# Mutating a minibinder against SlmA

SlmA is a bacterial nucleoid occlusion factor, which helps keep the division machinery from assembling over the chromosome. The site addressed here combined a partly hydrophobic helical surface, a proline-rich loop and a rim of charged residues.

Target sequence: MNDYGYHQTIKETKRRAIVLAALELFLEQGYERTSLQQIGKRADVSTATLFKRFPTKAALFEAMIEDFWAVPPACPQKALSEDPAIGLRVMGVGYAMLLRSPDMQAIYRLIISEAPRFPDLGHMVYEKAKGPFLARLEEYLRIQADAGRVKIDHFAKVANQFLAVITGQVFWPELIGVGCGGTDEEVHQIVEDAVGLIIAKYAMPVSQNAFTTHNPAQQTAS

Starting minibinder, 65 residues: MTKEERIEELLEAIEELEENAIEAYELAKKDGSRSYWTVKVYLLWIKVFRDALIEFLEKTEEEDE

Structure prediction before any mutation:
């Protein structure tokens, strides 16, 4: 196999050409008016070759979503266990950087315009891209709650609250062309604000002051 | 967890991320792919852990004085 897991040459060479052609055509003329034959022509790939890889337009769209959302980088799990603010910062930065991607913004513009007529497109993004990230965030929050560091009744709700704060500042202004969250420092601050809101509402005091305020002797001294 | 154990956890996280960033950078040089976004994520994560370590050390040092 390849020396580096990142060298998927066949996938990158042909798959990238097909995925980029699809994105271009979907943006130019919409999902409904784009055919697999048009995509094949744009990508300089035979119709037979294209259908063999992607039997339907929906299958190609799904592959496009997976390609753009393909890699949350590996994060050191051990260091996240003691302080929920650190884990939220790590996951928030990863999410914010993904949202700043021009390809992701283009895909969301397409979904917003097409989803009323093609609701499966929105479901694909949710299940294939955002859903797995939400599941990871929910599991992290559950671990922190089990350890007594946060008090959360509805993990999916809190995970969505956290991501919504970031989306509102990093993504929506870029999507409508008014631009914000442009520098890495601005992204960091937006994530810090989101973390601060979640921590203020849900953190238990012990997790933030374990070395400064926790004193078991006071509870037993009478 | 002890103060020393927490410091070690944060240092190990930073070291792992530095190794990952170098690997991602080498791949991006060869392929010119979205791996540059991955490098930026690793650099921002390193900053998160470095800031956490500095804050942790400052709090424990302030309390010891």
């Amino acid at each position: 196999m390849n020396d580096y897991g990142y060298h998927q040459t066949i996938k990158e060479t042909k798959r990238r050409a097909i995925v980029l052609a699809a994105l271009e055509l979907f943006l130019e003329q919409g999902y409904e008016r784009t055919s697999l034959q048009q995509i094949g022509k744009r990508a300089d790939v035979s119709t037979a070759t294209l259908f063999k890889r992607f039997p339907t337009k929906a299958a190609l769209f799904e592959a496009m979503i997976e390609d753009f959302w393909a890699v949350p980088p590996a994060c050191p799990q051990k260091a996240l266990s003691e302080d929920p603010a650190i884990g939220l910062r790590v996951m928030g930065v990863g999410y914010a950087m993904l949202l700043r991607s021009p390809d992701m913004q283009a895909i969301y513009r397409l979904i917003i315009s097409e989803a009323p007529r093609f609701p499966d497109l929105g479901h694909m993004v949710y299940e294939k891209a955002k859903g797995p990230f939400l599941a990871r965030l929910e599991e992290y929050l559950r671990i922190q709650a089990d350890a007594g560091r946060v008090k959360i009744d509805h993990f999916a709700k809190v995970a969505n609250q956290f991501l919504a704060v970031i989306t509102g500042q990093v993504f929506w202004p870029e999507l409508i062309g008014v631009g914000c969250g442009g520098t890495d420092e601005e992204v960091h601050q937006i994530v810090e604000d989101a973390v601060g809101l979640i921590i203020a509402k849900y953190a238990m005091p012990v997790s933030q002051n374990a070395f400064t305020t926790h004193n078991p002797a006071q509870q037993t001294a009478s | 967890m002890t103060k020393e154990e927490r410091i070690e956890e944060l240092l190990e996280a930073i070291e792992e991320l530095e190794e990952n960033a170098i690997e991602a950078y080498e791949l991006a040089k060869k392929d010119g792919s979205r791996s540059y976004w991955t490098v930026k994520v690793y650099l921002l994560w390193i900053k998160v852990f470095r800031d956490a370590l500095i804050e942790f050390l400052e709090k424990t040092e302030e309390e010891d004085e």

All structures and outcomes below came from computer prediction, with nothing measured in an assay.

The starting binder's first helix lay along the target loop around Pro76 and Ala79, while its second covered target Ile86, Val90, Val93 and Met97. At each step, a script chose mutations and applied them to the running best, initially the starting design.

## Step 1: Asn20

The binder received serine in place of Asn20, a first-helix residue that grazed target Ala74. Following this mutation, the complex showed essentially unchanged predicted binding, and the starting design was kept. Serine made no lasting target contact, suggesting that the original one mattered little.

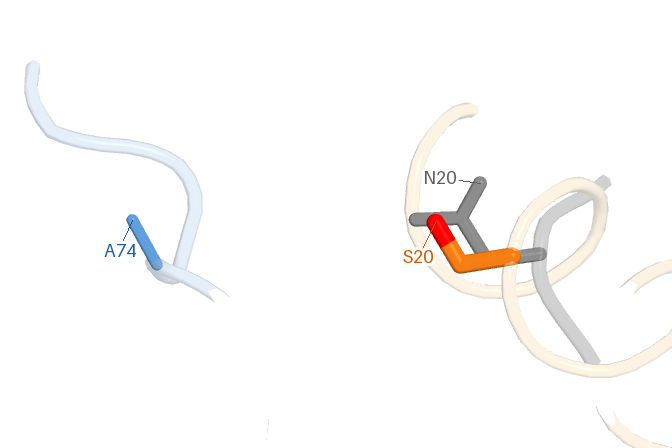
Serine (orange) in place of binder Asn20 (gray), with target Ala74 (blue). Each close-up shows one of several predicted models, with close polar atoms joined by dashes; the text counts only contacts that most of the models share.

## Step 2: Met1 and Tyr42

This step put arginine in place of Met1, which rested against target Glu82, and valine in place of Tyr42, which met target Pro73 from the second helix. The variant was predicted to underperform the running best by a wide margin and was dropped. It could not be placed reliably on SlmA. Aromatic rings stack well on proline, so losing tyrosine was a plausible cause, though neither mutation was isolated.

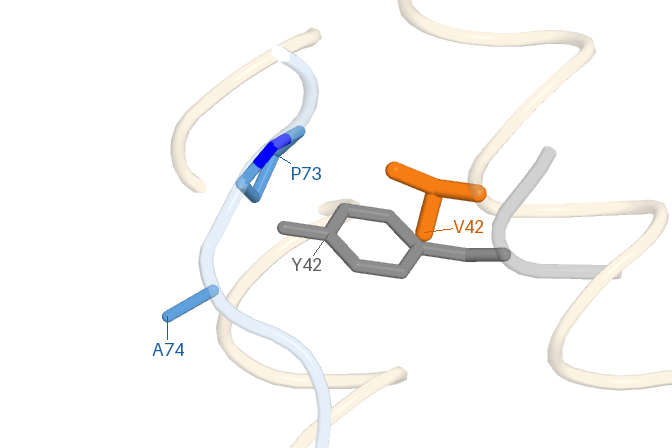
Valine in place of binder Tyr42, with target Pro73 and Ala74.

## Step 3: Leu17 and Phe56

Lysine in place of Leu17 came with leucine in place of Phe56. Leu17, on the first helix, had touched target Pro76, while Phe56, on the second, had no regular target partner. Predicted association was strongly disfavored relative to the running best, and neither mutation was kept. The binder's position became uncertain. A charge beside the proline may have been costly, or Phe56 may have supported the binder's own fold.

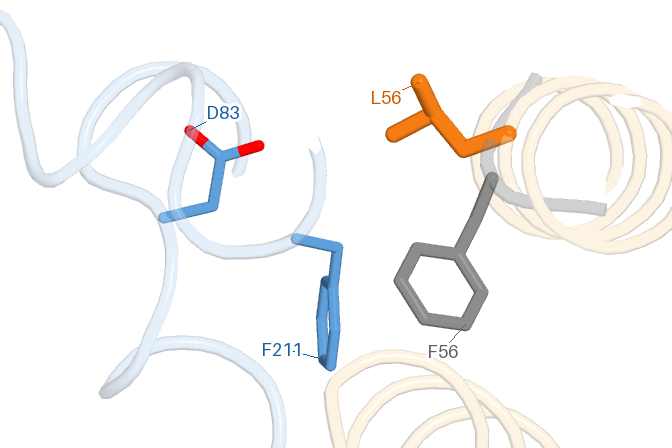
Leucine in place of binder Phe56, overlaid on the earlier pose, with target Asp83 and Phe211.

## Step 4: Met1 and Lys40

The mutations were lysine in place of Met1, beside target Glu82, and tyrosine in place of Lys40. From the second helix, Lys40 had touched target Met97 and formed a salt bridge with Asp184, close to the like charge of Arg100. Following both mutations, the complex showed impaired binding in the prediction, so they were discarded.

The binder shifted, with Lys1 brushing target Lys78 and Tyr40 keeping only the Met97 contact. Losing the salt bridge may have outweighed any relief from repulsion, although the terminal mutation could also have contributed.

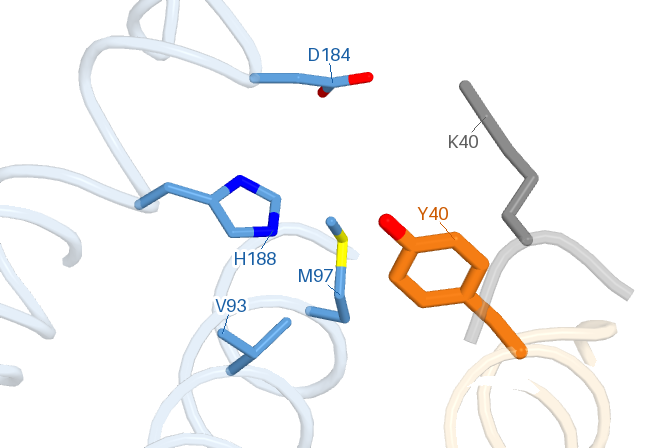
Tyrosine in place of binder Lys40, with target Val93, Met97, Asp184 and His188.

## Step 5: Glu16

The first helix took arginine in place of Glu16, which lay against target Pro76. This binder fell far below the running best in predicted binding and was set aside. No dependable pose emerged. The charge reversal may have disturbed local electrostatics, but the proline contact alone did not explain so large a loss.

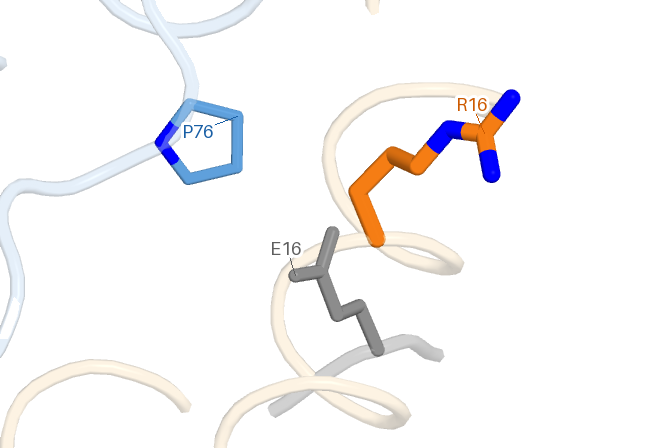
Arginine in place of binder Glu16, with target Pro76.

## Step 6: Asp31

Phenylalanine went in place of Asp31, which sat in the loop between the binder's helices without consistently touching SlmA. For this binder, computed association was heavily disfavored relative to the running best, and aspartate stayed. The variant had no clear placement, and direct contacts offered no explanation. The turn may have needed a small polar residue.

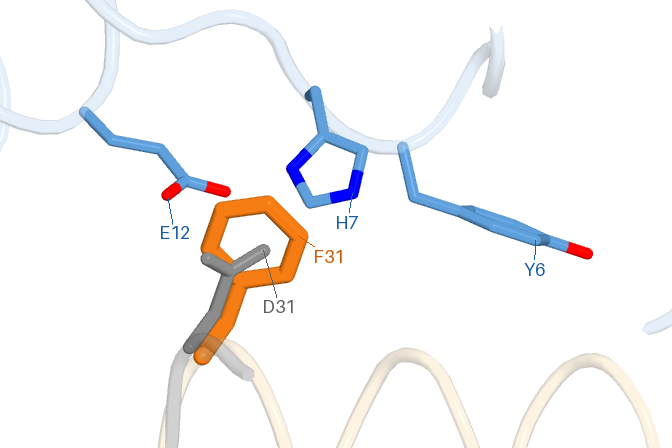
Phenylalanine in place of binder Asp31, overlaid on the earlier pose, with target Tyr6, His7 and Glu12.

## Step 7: Tyr42

The sole mutation was methionine in place of Tyr42, the partner of target Pro73. Afterward, the complex showed greatly impaired predicted binding, and the mutation was rejected. The pose was unresolved. A flexible hydrophobic chain apparently could not stand in for tyrosine's flat ring.

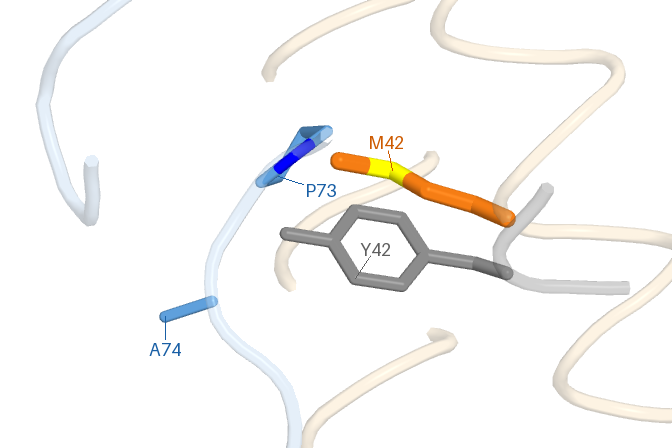
Methionine in place of binder Tyr42, with target Pro73 and Ala74.

## Step 8: Arg34 and Tyr42

The second helix received lysine in place of Arg34, which skimmed target Asp67 and Ala70, and arginine in place of Tyr42, next to target Pro73. The variant was predicted to bind far less well than the running best and was not retained. It lacked a reliable pose. The result fitted a need for tyrosine at position 42, without ruling out a cost at position 34.

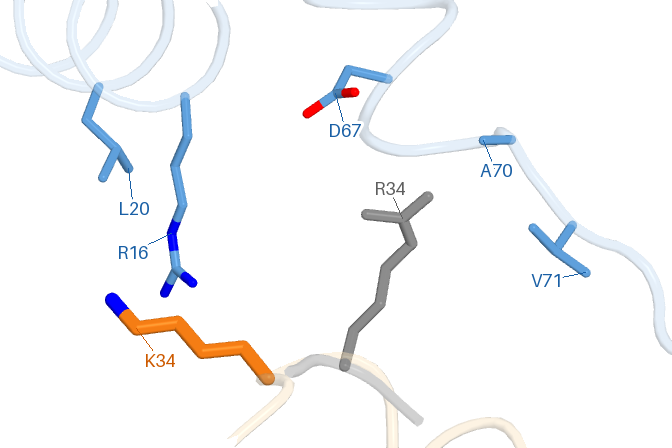
Lysine in place of binder Arg34, overlaid on the earlier pose, with target Arg16, Leu20, Asp67 and Ala70.

## Step 9: Lys30 and Glu63

This step placed glutamate in place of Lys30 and histidine in place of Glu63, late in the first and second helices respectively. Neither original residue held a target contact. Modelled association was disfavored relative to the running best, which stood. The variant's placement was doubtful, and the contacts did not account for the decline.

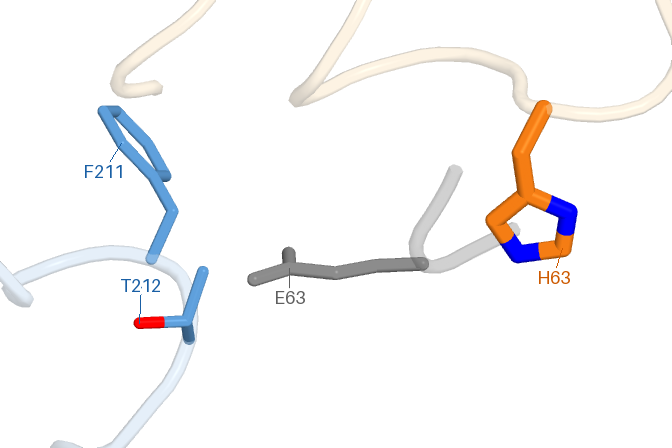
Histidine in place of binder Glu63, overlaid on the earlier pose, with target Phe211 and Thr212.

## Step 10: Ala13

The binder took tryptophan in place of Ala13, where the first helix met target Pro76. Following the mutation, predicted binding was severely impaired, so alanine remained. No convincing arrangement of the complex appeared. The bulky indole probably could not fit where a methyl group had allowed close approach.

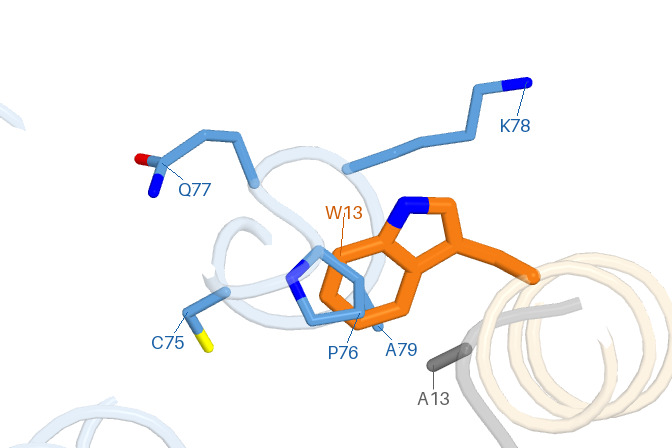
Tryptophan in place of binder Ala13, overlaid on the earlier pose, with target Cys75 through Ala79.

## Step 11: Phe49

Tyrosine went in place of Phe49, a second-helix residue nestled among target Ala79, Leu80, Ile86 and Val90. This binder outperformed the running best in predicted binding and replaced it.

Tyr49 lay against target Cys75, Ala79 and Val90 and hydrogen-bonded to the backbone of Pro76. Elsewhere, binder Asp31 gained contact with target Arg16. Tyrosine likely suited this boundary between helix and loop because its ring preserved hydrophobic packing while its hydroxyl could reach a backbone partner.

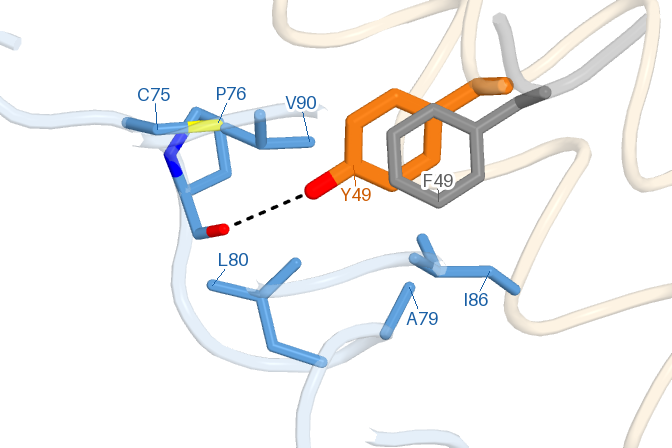
Tyrosine in place of binder Phe49, with target Cys75, Pro76, Ala79, Leu80, Ile86 and Val90.

## Step 12: Trp37

The Tyr49 design received serine in place of Trp37. This second-helix tryptophan had spanned target Val71, Met97, Arg100, Ser101 and Pro102 and hydrogen-bonded to the Met97 backbone. Predicted association was disfavored relative to the running best, and tryptophan was kept. Ser37 had no persistent target contact, and binder Asp31 lost its packing and salt bridge with target Arg16. Serine was presumably too small to cover the patch.

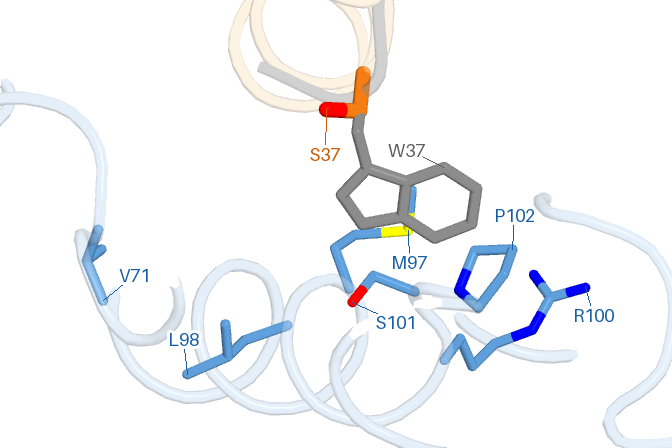
Serine in place of binder Trp37, with target Val71, Met97, Arg100, Ser101 and Pro102.

## Step 13: Tyr42

Asparagine was tried in place of Tyr42, which still leaned on target Pro73. With this mutation, the complex showed much poorer computed binding, and the variant was dropped. Asn42 did not engage the target consistently, probably because a short polar amide offered little surface to the proline.

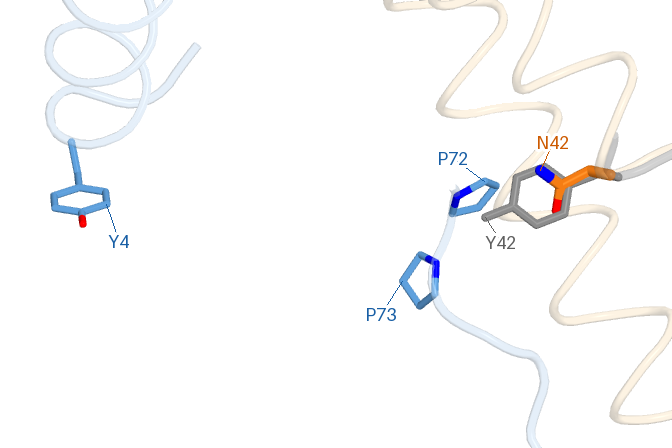
Asparagine in place of binder Tyr42, with target Tyr4, Pro72 and Pro73.

## Step 14: Ser33 and Trp45

Glycine in place of Ser33 accompanied glutamine in place of Trp45. Ser33, in the connecting loop, had brushed target Arg16. Trp45, on the second helix, had contacted target Pro73, Cys75, Val90, Val93 and Gly94 and hydrogen-bonded to the Val90 backbone. The variant was predicted to bind better than the running best, and both mutations were carried forward.

Gly33 held no target contact, while Gln45 kept the hydrogen bond and touched Val90 and Val93. The binder shifted: its Arg6 gained a salt bridge with target Glu82, its Glu9 a hydrogen bond to the target's Ala79 backbone, and its Arg34 a contact with target Leu23. Binder Leu17 and Asp31 lost their contacts with target Pro76 and Arg16, respectively. A slimmer hydrogen-bond donor, a more flexible turn, or both may have allowed this new seating.

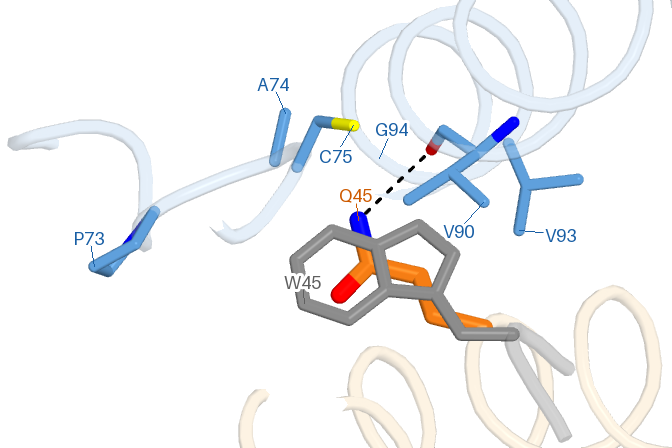
Glutamine in place of binder Trp45, with target Pro73, Cys75, Val90, Val93 and Gly94.

## Step 15: Leu10 and Val41

The mutations were tyrosine in place of Leu10, a first-helix residue with no stable target contact, and isoleucine in place of Val41, which met target Met97 from the second helix. Predicted association was on par with the running best, so neither was adopted.

Tyr10 grazed target Ala79 and Ile86, and Ile41 reached Leu98 as well as Met97. However, binder Glu9 lost its hydrogen bond to target Ala79, and binder Gln45 parted from target Val93. Gains and losses may have cancelled.

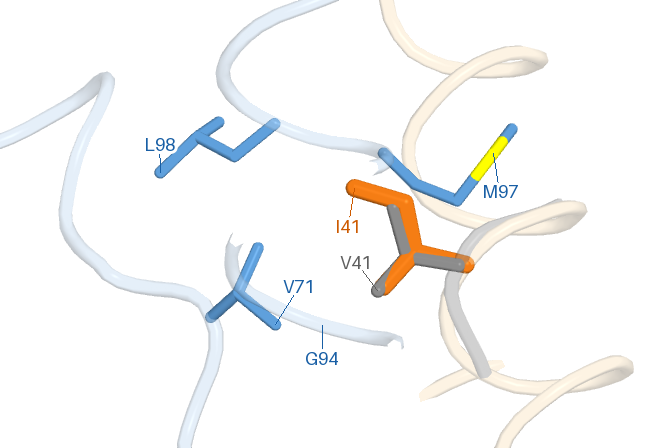
Isoleucine in place of binder Val41, with target Val71, Gly94, Met97 and Leu98.

## Step 16: Trp37 and Thr38

The binder took asparagine in place of Trp37 and lysine in place of Thr38. Trp37 had covered target Met97, Arg100, Ser101 and Pro102 and bonded to the Met97 backbone, whereas Thr38 had no firm contact in this pose. Following the mutations, modelled binding was sharply impaired, and both were rejected.

Asn37 touched only target Ser101, Lys38 hydrogen-bonded to the backbone of target Asp67, and binder Gln45 lost target Val93. The new bond probably could not repay the loss of the indole, in line with step 12.

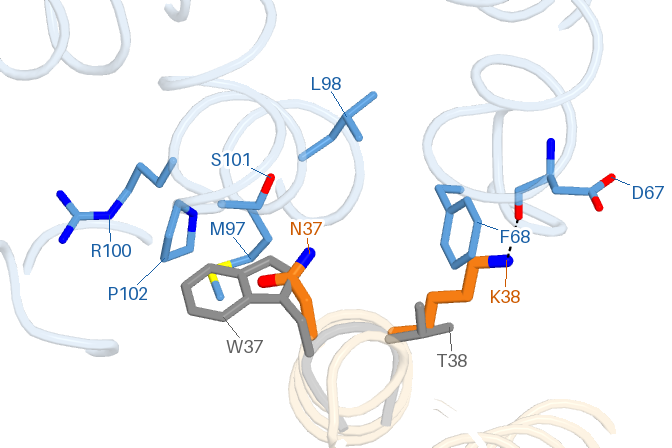
Asparagine and lysine in place of binder Trp37 and Thr38, with target Asp67, Met97, Arg100, Ser101 and Pro102.

## Step 17: Arg6 and Glu63

Glutamate went in place of Arg6, the first-helix salt-bridge partner of target Glu82, and lysine in place of Glu63, which had no regular target partner. This binder roughly matched the running best in predicted binding and did not displace it.

Glu6 rested on target Ser81, while Lys63 remained unengaged. Binder Gln45 gained target Ala74, and binder Glu9 lost its packing and hydrogen bond with target Ala79. The Glu82 salt bridge thus seemed dispensable, at least in this combination.

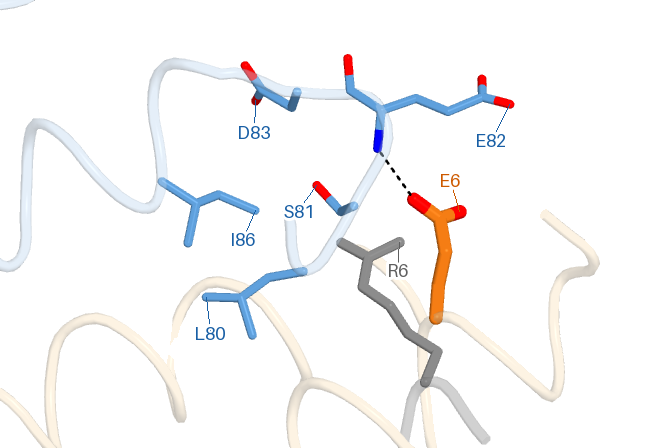
Glutamate in place of binder Arg6, with target Leu80, Ser81, Glu82, Asp83 and Ile86.

## Step 18: Tyr42 and Lys47

The second helix received methionine in place of Tyr42, by then only lightly touching target Pro72 and Pro73, and arginine in place of Lys47, which lay against target His188. For this binder, computed association was disfavored relative to the running best, and the pair was discarded.

Met42 packed against both prolines, and Arg47 formed a salt bridge with target Glu185. Binder Glu9 moved its hydrogen bond from the backbone of target Ala79 to that of Ser81, binder Asp31 paired with target Arg16, and binder Arg6 lost its packing on target Glu82. These contacts did not readily explain the decline, although it echoed the earlier replacements of Tyr42.

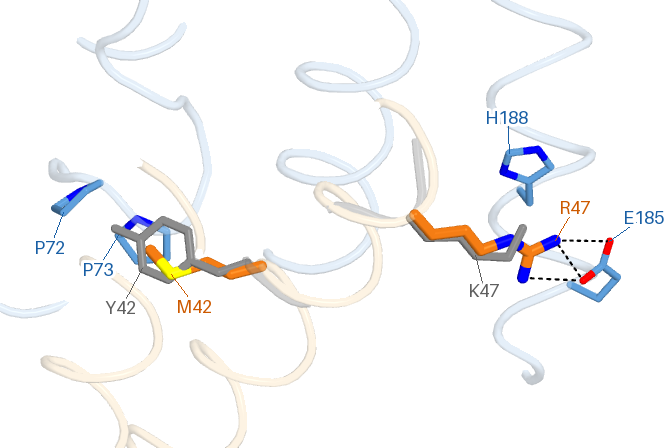
Methionine and arginine in place of binder Tyr42 and Lys47, with target Pro72, Pro73, Glu185 and His188.

## The overall best and what the predictions favored

The best design came from step 14, with glycine in place of Ser33, glutamine in place of Trp45 and tyrosine in place of Phe49. It was predicted to bind far better than the start, through a confidently modelled interface.

Final sequence: MTKEERIEELLEAIEELEENAIEAYELAKKDGGRSYWTVKVYLLQIKVYRDALIEFLEKTEEEDE

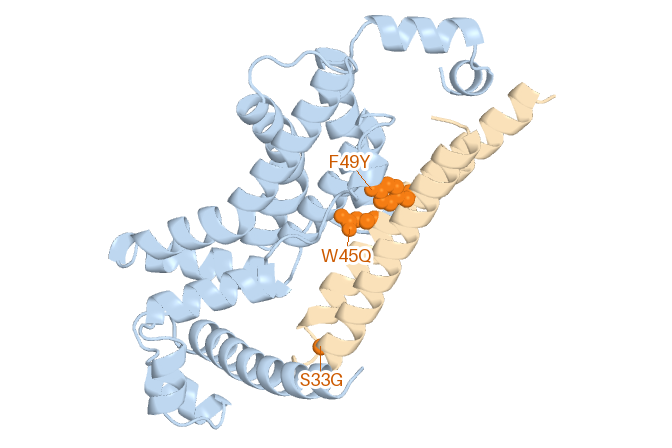
The final complex, with SlmA in pale blue, the binder in pale orange and side chains that differ from the start as orange spheres.

The predictions favored a second helix that combined hydrophobic packing with hydrogen bonds to the target's backbone. Binder Trp37 supplied a large ring over target Met97 and Arg100 through Pro102, while binder Val41, Leu44, Val48 and Ala52 covered the strip from target Met97 to Ile86. Glutamine at position 45, introduced together with Gly33, preserved the bond to target Val90 with less bulk. Tyrosine was preferred to phenylalanine at position 49, although in the final pose it lay on target Ile86 and Val90 without its earlier hydrogen bond.

At the rim, binder Lys40 and Arg34 paired with target Asp184 and Asp103. Both looked worth keeping, though neither was tested alone, while the salt bridge from binder Arg6 appeared less important. Beside target Pro76, the predictions favored keeping a small alanine at binder position 13 and glutamate at 16.

The predictions argued against shrinking Trp37, adding bulk at position 13, reversing the charge at 16 or putting phenylalanine in the turn at 31. Most consistently, they favored leaving Tyr42 beside the target's proline-rich loop, since every variant that replaced it fared worse.